Minibinder design against a DUF7716 domain-containing protein from Myxococcaceae

Target sequence: MSEPRFETLGAVLKDIQNRNWLHSLYGATRPPWTADTLCVVLERDTYSEEVPEFARRHSLRDVLSVHQAQGIVENARRQLAEPGVDELVQAFNYYFKKDAFIRFTER

Starting binder: SFANMTEEERAEFKKELKAISKALMRIVLSKDYTNLPDVVNDIEEFAKKFGLDEFLKKAKAIAEKAKEKPELAAELLKHVNQLDDEFKAQ

Predicted starting complex, target first:
Amino acid sequence: MSEPRFETLGAVLKDIQNRNWLHSLYGATRPPWTADTLCVVLERDTYSEEVPEFARRHSLRDVLSVHQAQGIVENARRQLAEPGVDELVQAFNYYFKKDAFIRFTER
Amino acid sequence: SFANMTEEERAEFKKELKAISKALMRIVLSKDYTNLPDVVNDIEEFAKKFGLDEFLKKAKAIAEKAKEKPELAAELLKHVNQLDDEFKAQ
């Protein structure tokens, strides 16, 4: 098991399907985020409403679950054959704001 | 069908589903299945309230297997999460 580490949102979204769906994304600020915004994927604390120790130590908060981020990426891939990092970040920010999946309009 | 829900019904649906998901997540993470039957009852009442016949049928099938294999609570959580995804895809 790797030690917790900061990763960019873009890197996390590109790799999200390989992450444990029971984990969550933690960050210092609320979205909207950019592809370069740092976040950490961590296992949740089972027995308290508190964030995990690593998140608490670094003043991070729970932003979205891994399963939600997996759904965001899956939804984007149903609409676009090869969504880029910018589309995935847009979808992530939209989901956080609207509690719904973005619709990519094609002409 | 989700398309026919009022804004009040949509808000209530989201609130109840979030509460169910949270309760199931705690069970799955803690591996303490003591309250699983109570959460299953909540799922059934929720599904009946919103007319979710196919969701209810599958949830009951998973819950029945969970009586002997309680770690299948994680599969029930996946099923609940899939419903949430379908709702948010509207």
């Amino acid at each position: 098991m790797s030690e917790p580490r900061f990763e960019t949102l873009g890197a996390v979204l590109k790799d999200i399907q390989n992450r444990n769906w029971l984990h969550s994304l933690y960050g210092a600020t609320r979205p909207p985020w950019t592809a370069d915004t740092l976040c950490v994927v961590l296992e949740r604390d089972t027995y308290s409403e508190e964030v995990p120790e690593f998140a608490r130590r670094h003043s991070l908060r729970d932003v979205l679950s891994v399963h939600q981020a997996q759904g965001i990426v899956e939804n984007a891939r149903r609409q676009l054959a090869e969504p880029g990092v910018d589309e995935l970040v847009q979808a992530f920010n939209y989901y956080f704001k609207k509690d719904a999946f973005i619709r990519f309009t094609e002409r | 069908s989700f398309a026919n829900m009022t804004e009040e019904e949509r808000a209530e649906f989201k609130k109840e589903l979030k509460a169910i998901s949270k309760a199931l997540m705690r069970i799955v993470l803690s591996k303490d299945y003591t309250n699983l039957p109570d959460v299953v009852n909540d799922i059934e009442e929720f599904a009946k309230k919103f007319g979710l016949d196919e969701f209810l049928k599958k949830a009951k099938a998973i819950a029945e297997k969970a009586k002997e294999k309680p770690e299948l609570a994680a599969e029930l959580l996946k099923h609940v999460n899939q419903l949430d995804d379908e709702f948010k895809a509207q």

All structures and outcomes described here are computational predictions, not experimental measurements.

1. The binder bearing Lys78Phe is predicted to underperform the incumbent, here the starting design. Both side chains pack against target Trp21 from binder helix 4. Farther along the chain, binder Lys88 and Gln90 lose backbone hydrogen bonds to target Phe101 and Arg103, respectively, which may account for the decline.

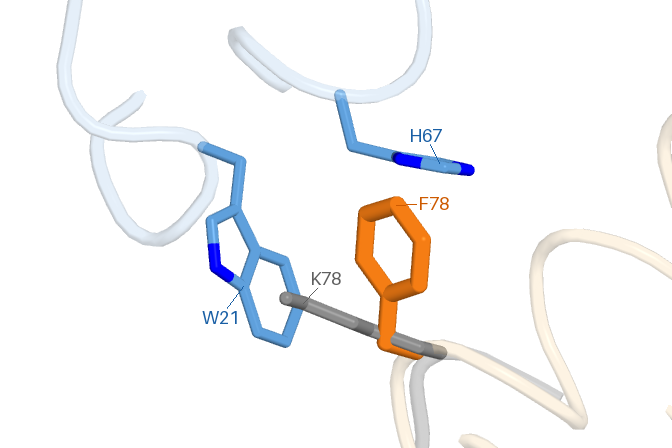
Lys78Phe beside target Trp21 and His67, with the old side chain gray, the new one orange and target residues blue. Only one of the repeated predictions is pictured each time, with dashes for its possible hydrogen bonds; the description keeps to bonds found in a majority of the models.

2. Against the target, the Lys88Arg variant is modelled as worse than the incumbent. Late in helix 4, lysine makes a hydrogen bond to target Tyr95, a salt bridge to target Asp99 and a backbone bond to target Phe101. Arginine keeps these and also bonds to the Asp99 backbone, so the contacts do not explain the loss.

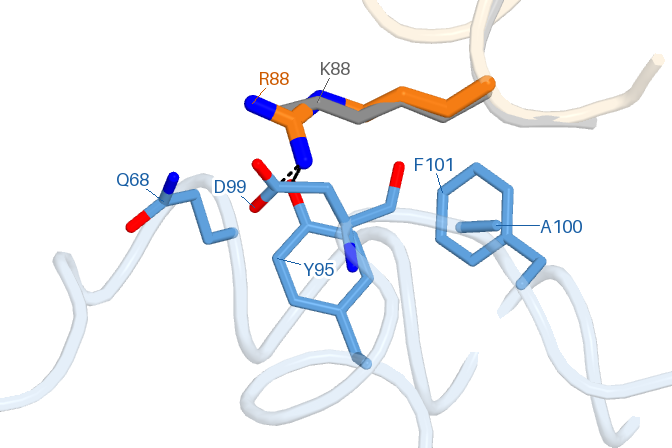
Lys88Arg with target Tyr95, Asp99 and Phe101.

3. The predicted affinity conferred by Lys65Glu, His79Leu and Lys88Arg trails that of the incumbent. Binder positions 65 (helix 3) and 79 (helix 4) have no steady target contact before or after. Arg88 keeps the salt bridge but loses packing on target Asp99 and the backbone bond to target Phe101. Having already fared worse alone, it is a plausible contributor.

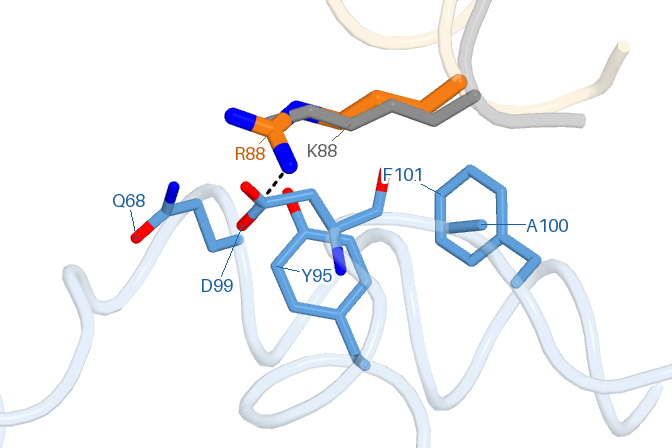
Lys88Arg near target Gln68, Tyr95, Asp99 and Phe101.

4. The binder bearing Asn81Tyr is predicted to outperform the incumbent and replaces it. Asparagine, in helix 4, packs only against target His67, whereas tyrosine also reaches target Trp21. An aromatic ring spanning these ring-bearing side chains probably buries more surface, outweighing the loss of binder Gln90's backbone bond to target Arg103.

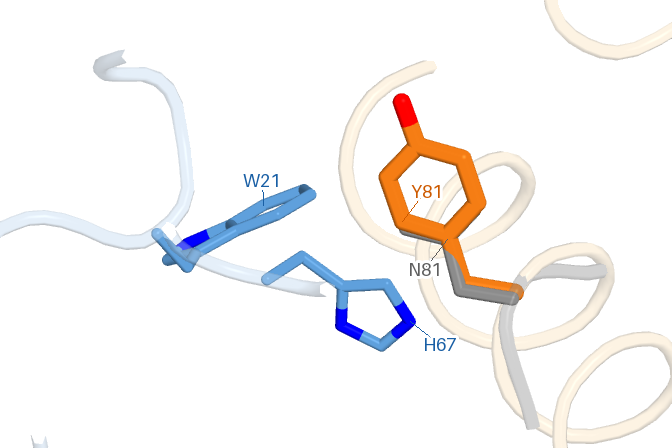
Asn81Tyr with target Trp21 and His67.

5. On the Tyr81 background, the Lys88Arg variant is computed to perform worse than the incumbent. Arginine retains the side-chain bonds to target Tyr95 and Asp99, but no longer packs on Asp99 or contacts target Phe101. Its broader charged group may fit this site less well than lysine's compact tip.

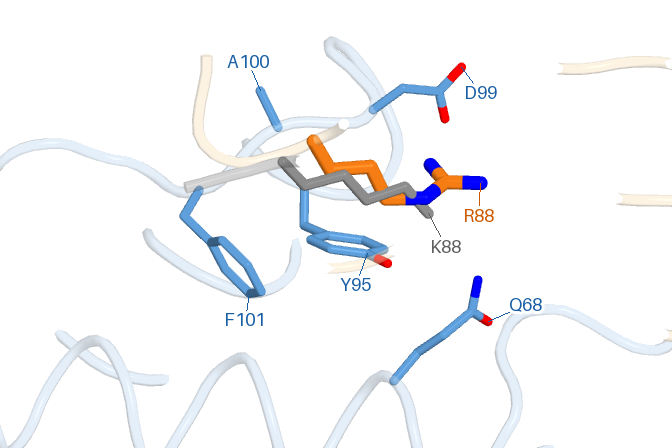
Lys88Arg alongside target Tyr95, Asp99 and Phe101.

6. The expected affinity with Tyr81Glu falls far below the incumbent's. Glutamate stays against target His67 but loses target Trp21, and new packing between binder Met25 and target Arg44 does not compensate. A carboxylate is probably a poor replacement for a ring beside tryptophan's largely nonpolar face.

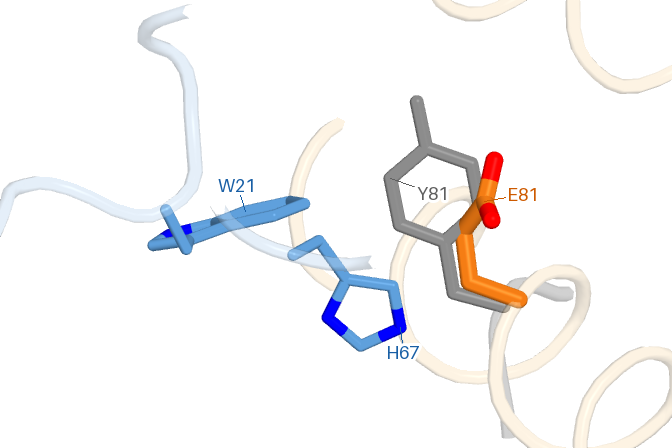
Tyr81Glu with target Trp21 and His67.

7. The binder bearing Ala74Lys, Asp85Asn and Lys88Arg, all in helix 4, is predicted to underperform the incumbent. Lys74 packs against target Trp21, which alanine only grazes. Asn85 gives up the hydrogen bond that the incumbent's aspartate makes to target His67, and Arg88 loses the backbone bond to target Phe101. Either loss could contribute.

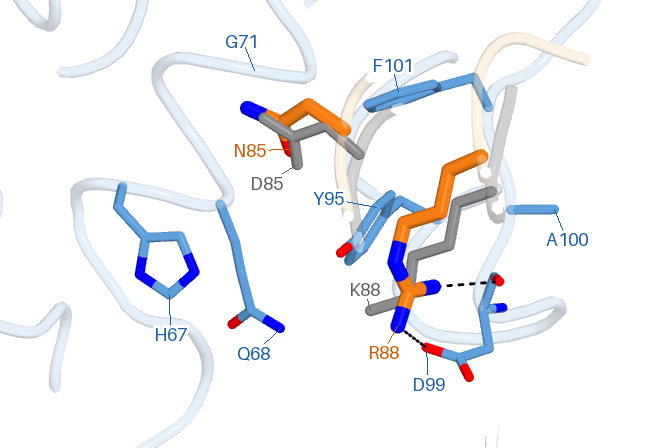
Lys88Arg and Asp85Asn with target His67, Tyr95, Asp99 and Phe101.

8. The variant combining Ser30Gln, Tyr81Leu and Asp85Pro is modelled as far worse than the incumbent. It cannot be placed reliably on the target, so its contacts are unknown. Binder Ser30, in helix 1, only brushes target Thr46 in the incumbent. Removing the ring at 81 and putting a helix-disrupting proline into helix 4 are likelier causes, though neither is isolated.

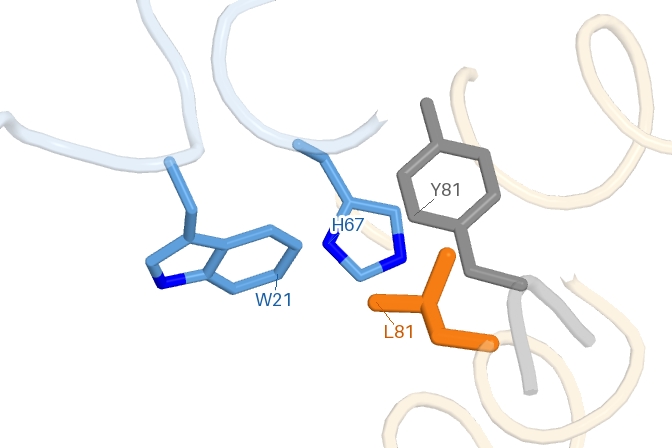
Tyr81Leu with target Trp21 and His67.

9. The predicted affinity conferred by Met25His trails the incumbent's. This helix 1 position trades packing on target Leu22 for packing and a hydrogen bond with target Arg44, while binder Asp85 loses its bond to target His67. The new polar contact apparently does not repay those losses.

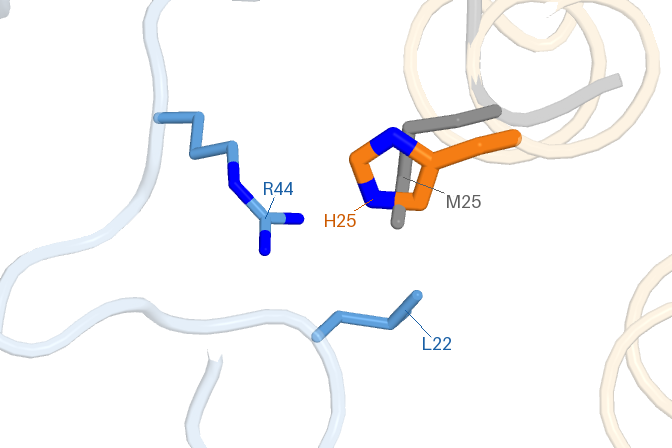
Met25His with target Leu22 and Arg44.

10. The binder bearing Leu77Tyr, Tyr81His and Ala89Leu in helix 4 is predicted to underperform the incumbent by a wide margin. Tyr77 adds packing on target His67, and Leu89 a backbone bond to target Arg103. However, His81 loses target Trp21, and binder Asp85 and Lys88 lose their hydrogen bonds to target His67 and Tyr95. The smaller, more polar ring at 81 is one possible cause.

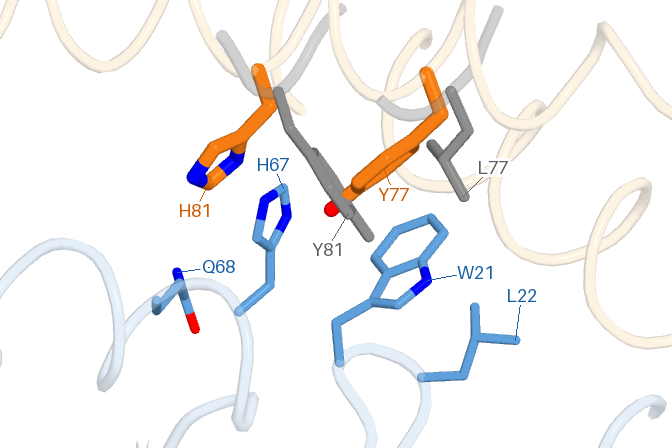
Tyr81His and Leu77Tyr with target Trp21, Leu22 and His67.

11. Against the target, the Ala89Pro variant is computed to perform worse than the incumbent. At the end of helix 4, packing shifts from target Phe101 to target Ala100. Proline gains a backbone bond with Phe101 and binder Gln90 bonds to target Asn75, but binder Lys88 loses its bond to target Tyr95. Proline may rearrange the helix end unfavorably.

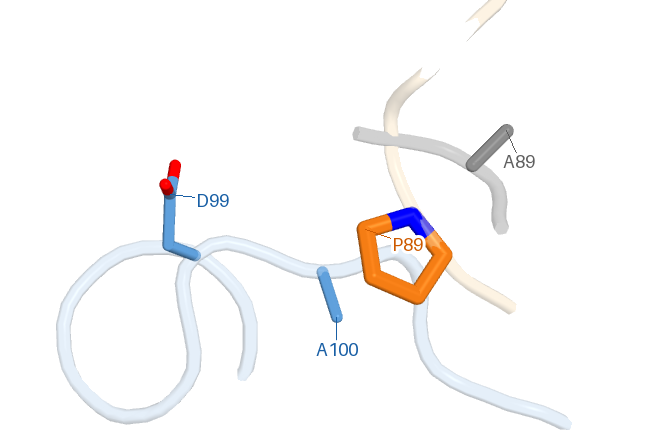
Ala89Pro near target Asp99 and Ala100, with the old binder overlaid on the new pose.

12. The expected affinity with Lys78Trp roughly equals that of the incumbent, which stays in place. Tryptophan rests against target Trp21 as lysine does, and its extra bulk finds no new partner.

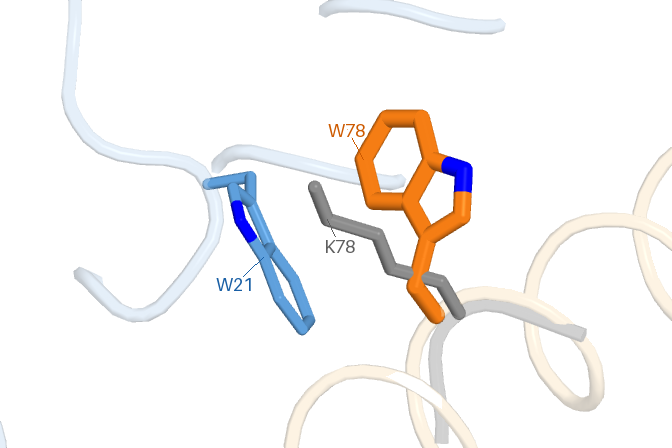
Lys78Trp beside target Trp21.

13. The binder bearing Leu29Arg, Ala74Arg and Tyr81Trp is predicted to fall far short of the incumbent, and no dependable binding pose emerges. In the incumbent, Leu29 of helix 1 packs against target Arg44 and Thr46. Arginine there could repel Arg44, and tryptophan at 81 could be too large, but the effects cannot be separated.

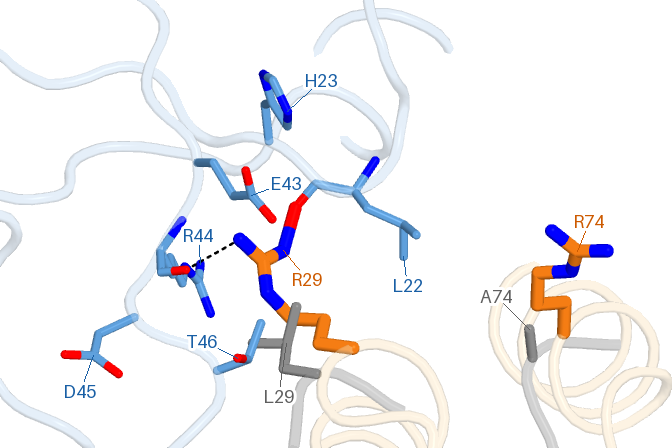
Leu29Arg and Ala74Arg with target Leu22, Arg44 and Thr46.

14. The Lys78Phe variant, now with Tyr81 present, is modelled as far worse than the incumbent. Packing on target Trp21 persists, so the contacts offer no explanation. Simple bulk or loss of charge seems unlikely, since tryptophan is tolerated here.

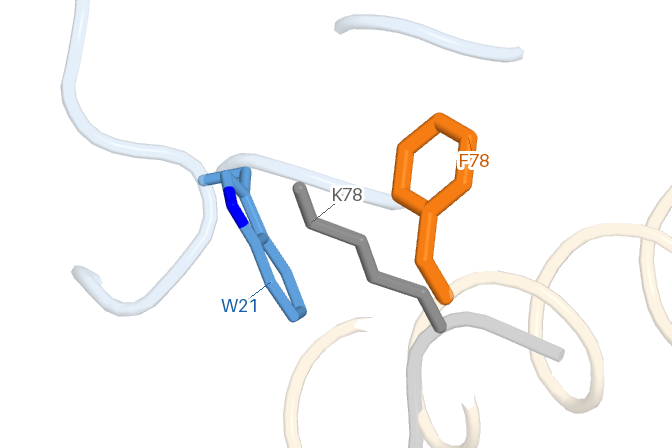
Lys78Phe beside target Trp21.

15. The predicted affinity conferred by Tyr81Gln lags far behind the incumbent's. Glutamine still touches target Trp21 and His67, so reaching both is apparently not enough. A flexible polar amide probably cannot supply the broad, flat packing surface of a ring.

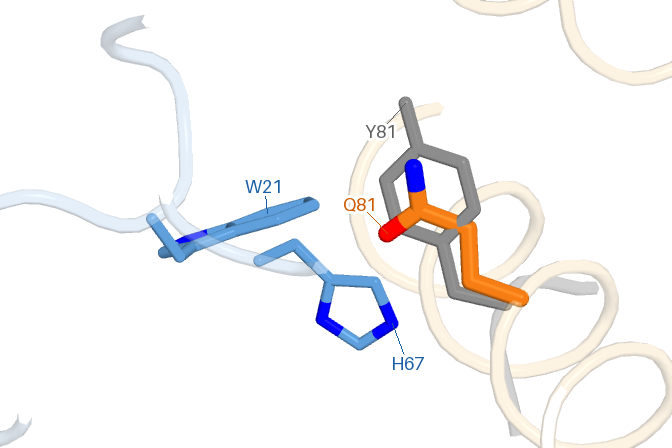
Tyr81Gln with target Trp21 and His67.

16. The binder bearing Arg26Phe, Leu29Arg and Lys78Arg is predicted to underperform the incumbent severely. In helix 1, Phe26 trades a salt bridge with target Glu49 for packing on target Tyr47. Arg29 bonds to the backbone of target Arg44 and Asp45 but brings its positive charge close to that of Arg44. Position 78 still packs on target Trp21. The helix 1 charge changes are plausible causes, though neither is tested alone.

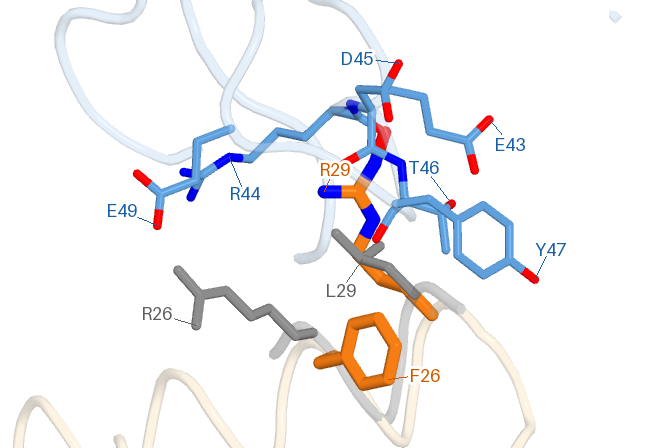
Leu29Arg and Arg26Phe with target Arg44, Asp45, Tyr47 and Glu49.

17. Against the target, the Tyr81Phe variant is computed to perform on par with the incumbent, and tyrosine stays. Phenylalanine preserves the packing on target Trp21 and His67. Elsewhere, binder Leu29 gains contact with target Leu22 and binder Asp85 loses its bond to target His67. The ring thus appears to matter more than the hydroxyl.

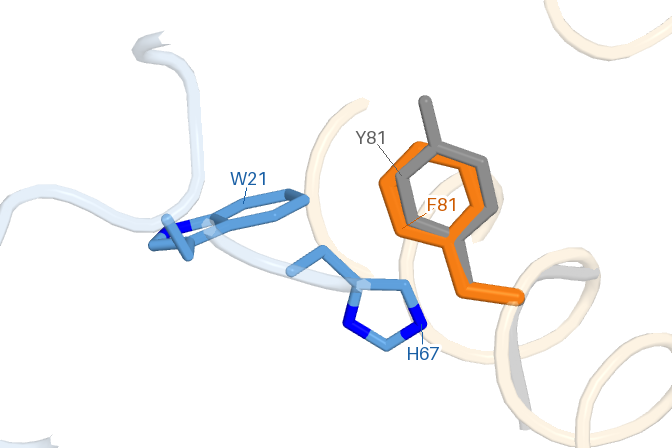
Tyr81Phe with target Trp21 and His67.

18. The predicted affinity conferred by Met25Ile, Lys78Gln and Asp85Phe exceeds the incumbent's, and all three substitutions are kept. Ile25 only skims target Leu22 and Arg44, while Gln78 maintains packing on target Trp21. Phe85 exchanges the hydrogen bond to target His67 for packing across target Gly71, Glu74, Asn75, Arg78 and Phe101. Glycine's lack of a side chain may leave room for the ring against this target helix, although no variant isolates Phe85's contribution.

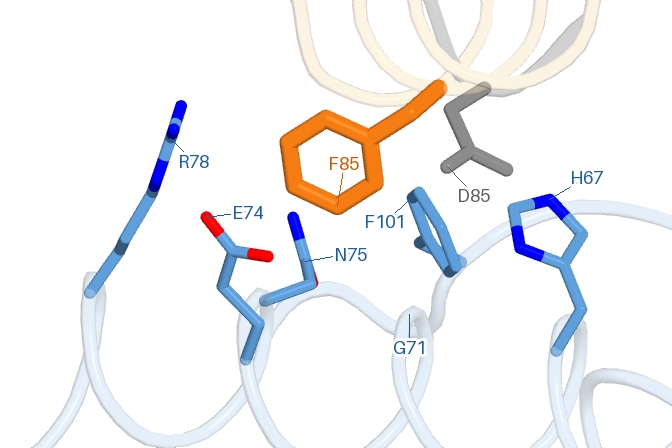
Asp85Phe with target His67, Gly71, Glu74, Asn75, Arg78 and Phe101.

The best design overall carries Met25Ile, Lys78Gln, Asn81Tyr and Asp85Phe. It is predicted to be far better than the starting binder, and its interface is modelled with confidence.

Final binder: SFANMTEEERAEFKKELKAISKALIRIVLSKDYTNLPDVVNDIEEFAKKFGLDEFLKKAKAIAEKAKEKPELAAELLQHVYQLDFEFKAQ

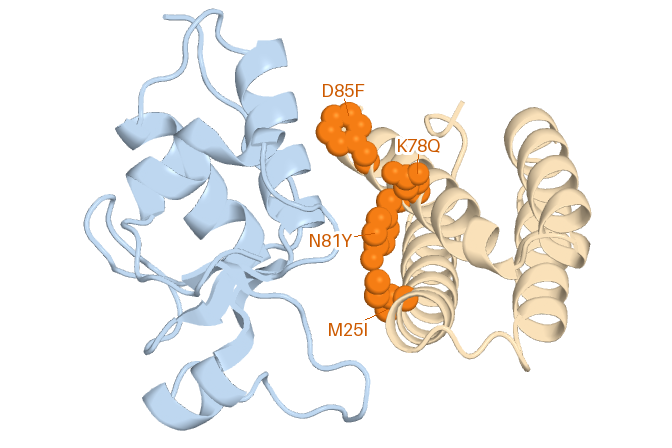
The final complex, with the target pale blue, the binder pale orange and side chains that differ from the start as orange spheres.

The predictions favor a binder whose helix 4 carries most of the interface. The clearest preference is tyrosine or phenylalanine at binder position 81, spanning target Trp21 and His67; glutamate and glutamine there fare far worse. Binder Leu77 and position 78 also cover Trp21. Lysine and tryptophan are comparable at 78 and glutamine appears in the best design, but phenylalanine is disfavored.

Toward the end of that helix, the favored design lays Phe85 against the target surface around Gly71, with the caveat that this substitution arrives with two others. Binder position 88 prefers lysine to arginine for engaging target Tyr95, Asp99 and Phe101, and position 89 prefers alanine to proline.

On helix 1, the favored design pairs binder Arg26 with target Glu49 and sets nonpolar Val28 and Leu29 against target Leu22 and Arg44, respectively. The predictions argue against histidine at binder position 25. On the weaker evidence of combined substitutions, they also discourage losing the salt bridge at 26, adding positive charge at 29 or placing proline at 85.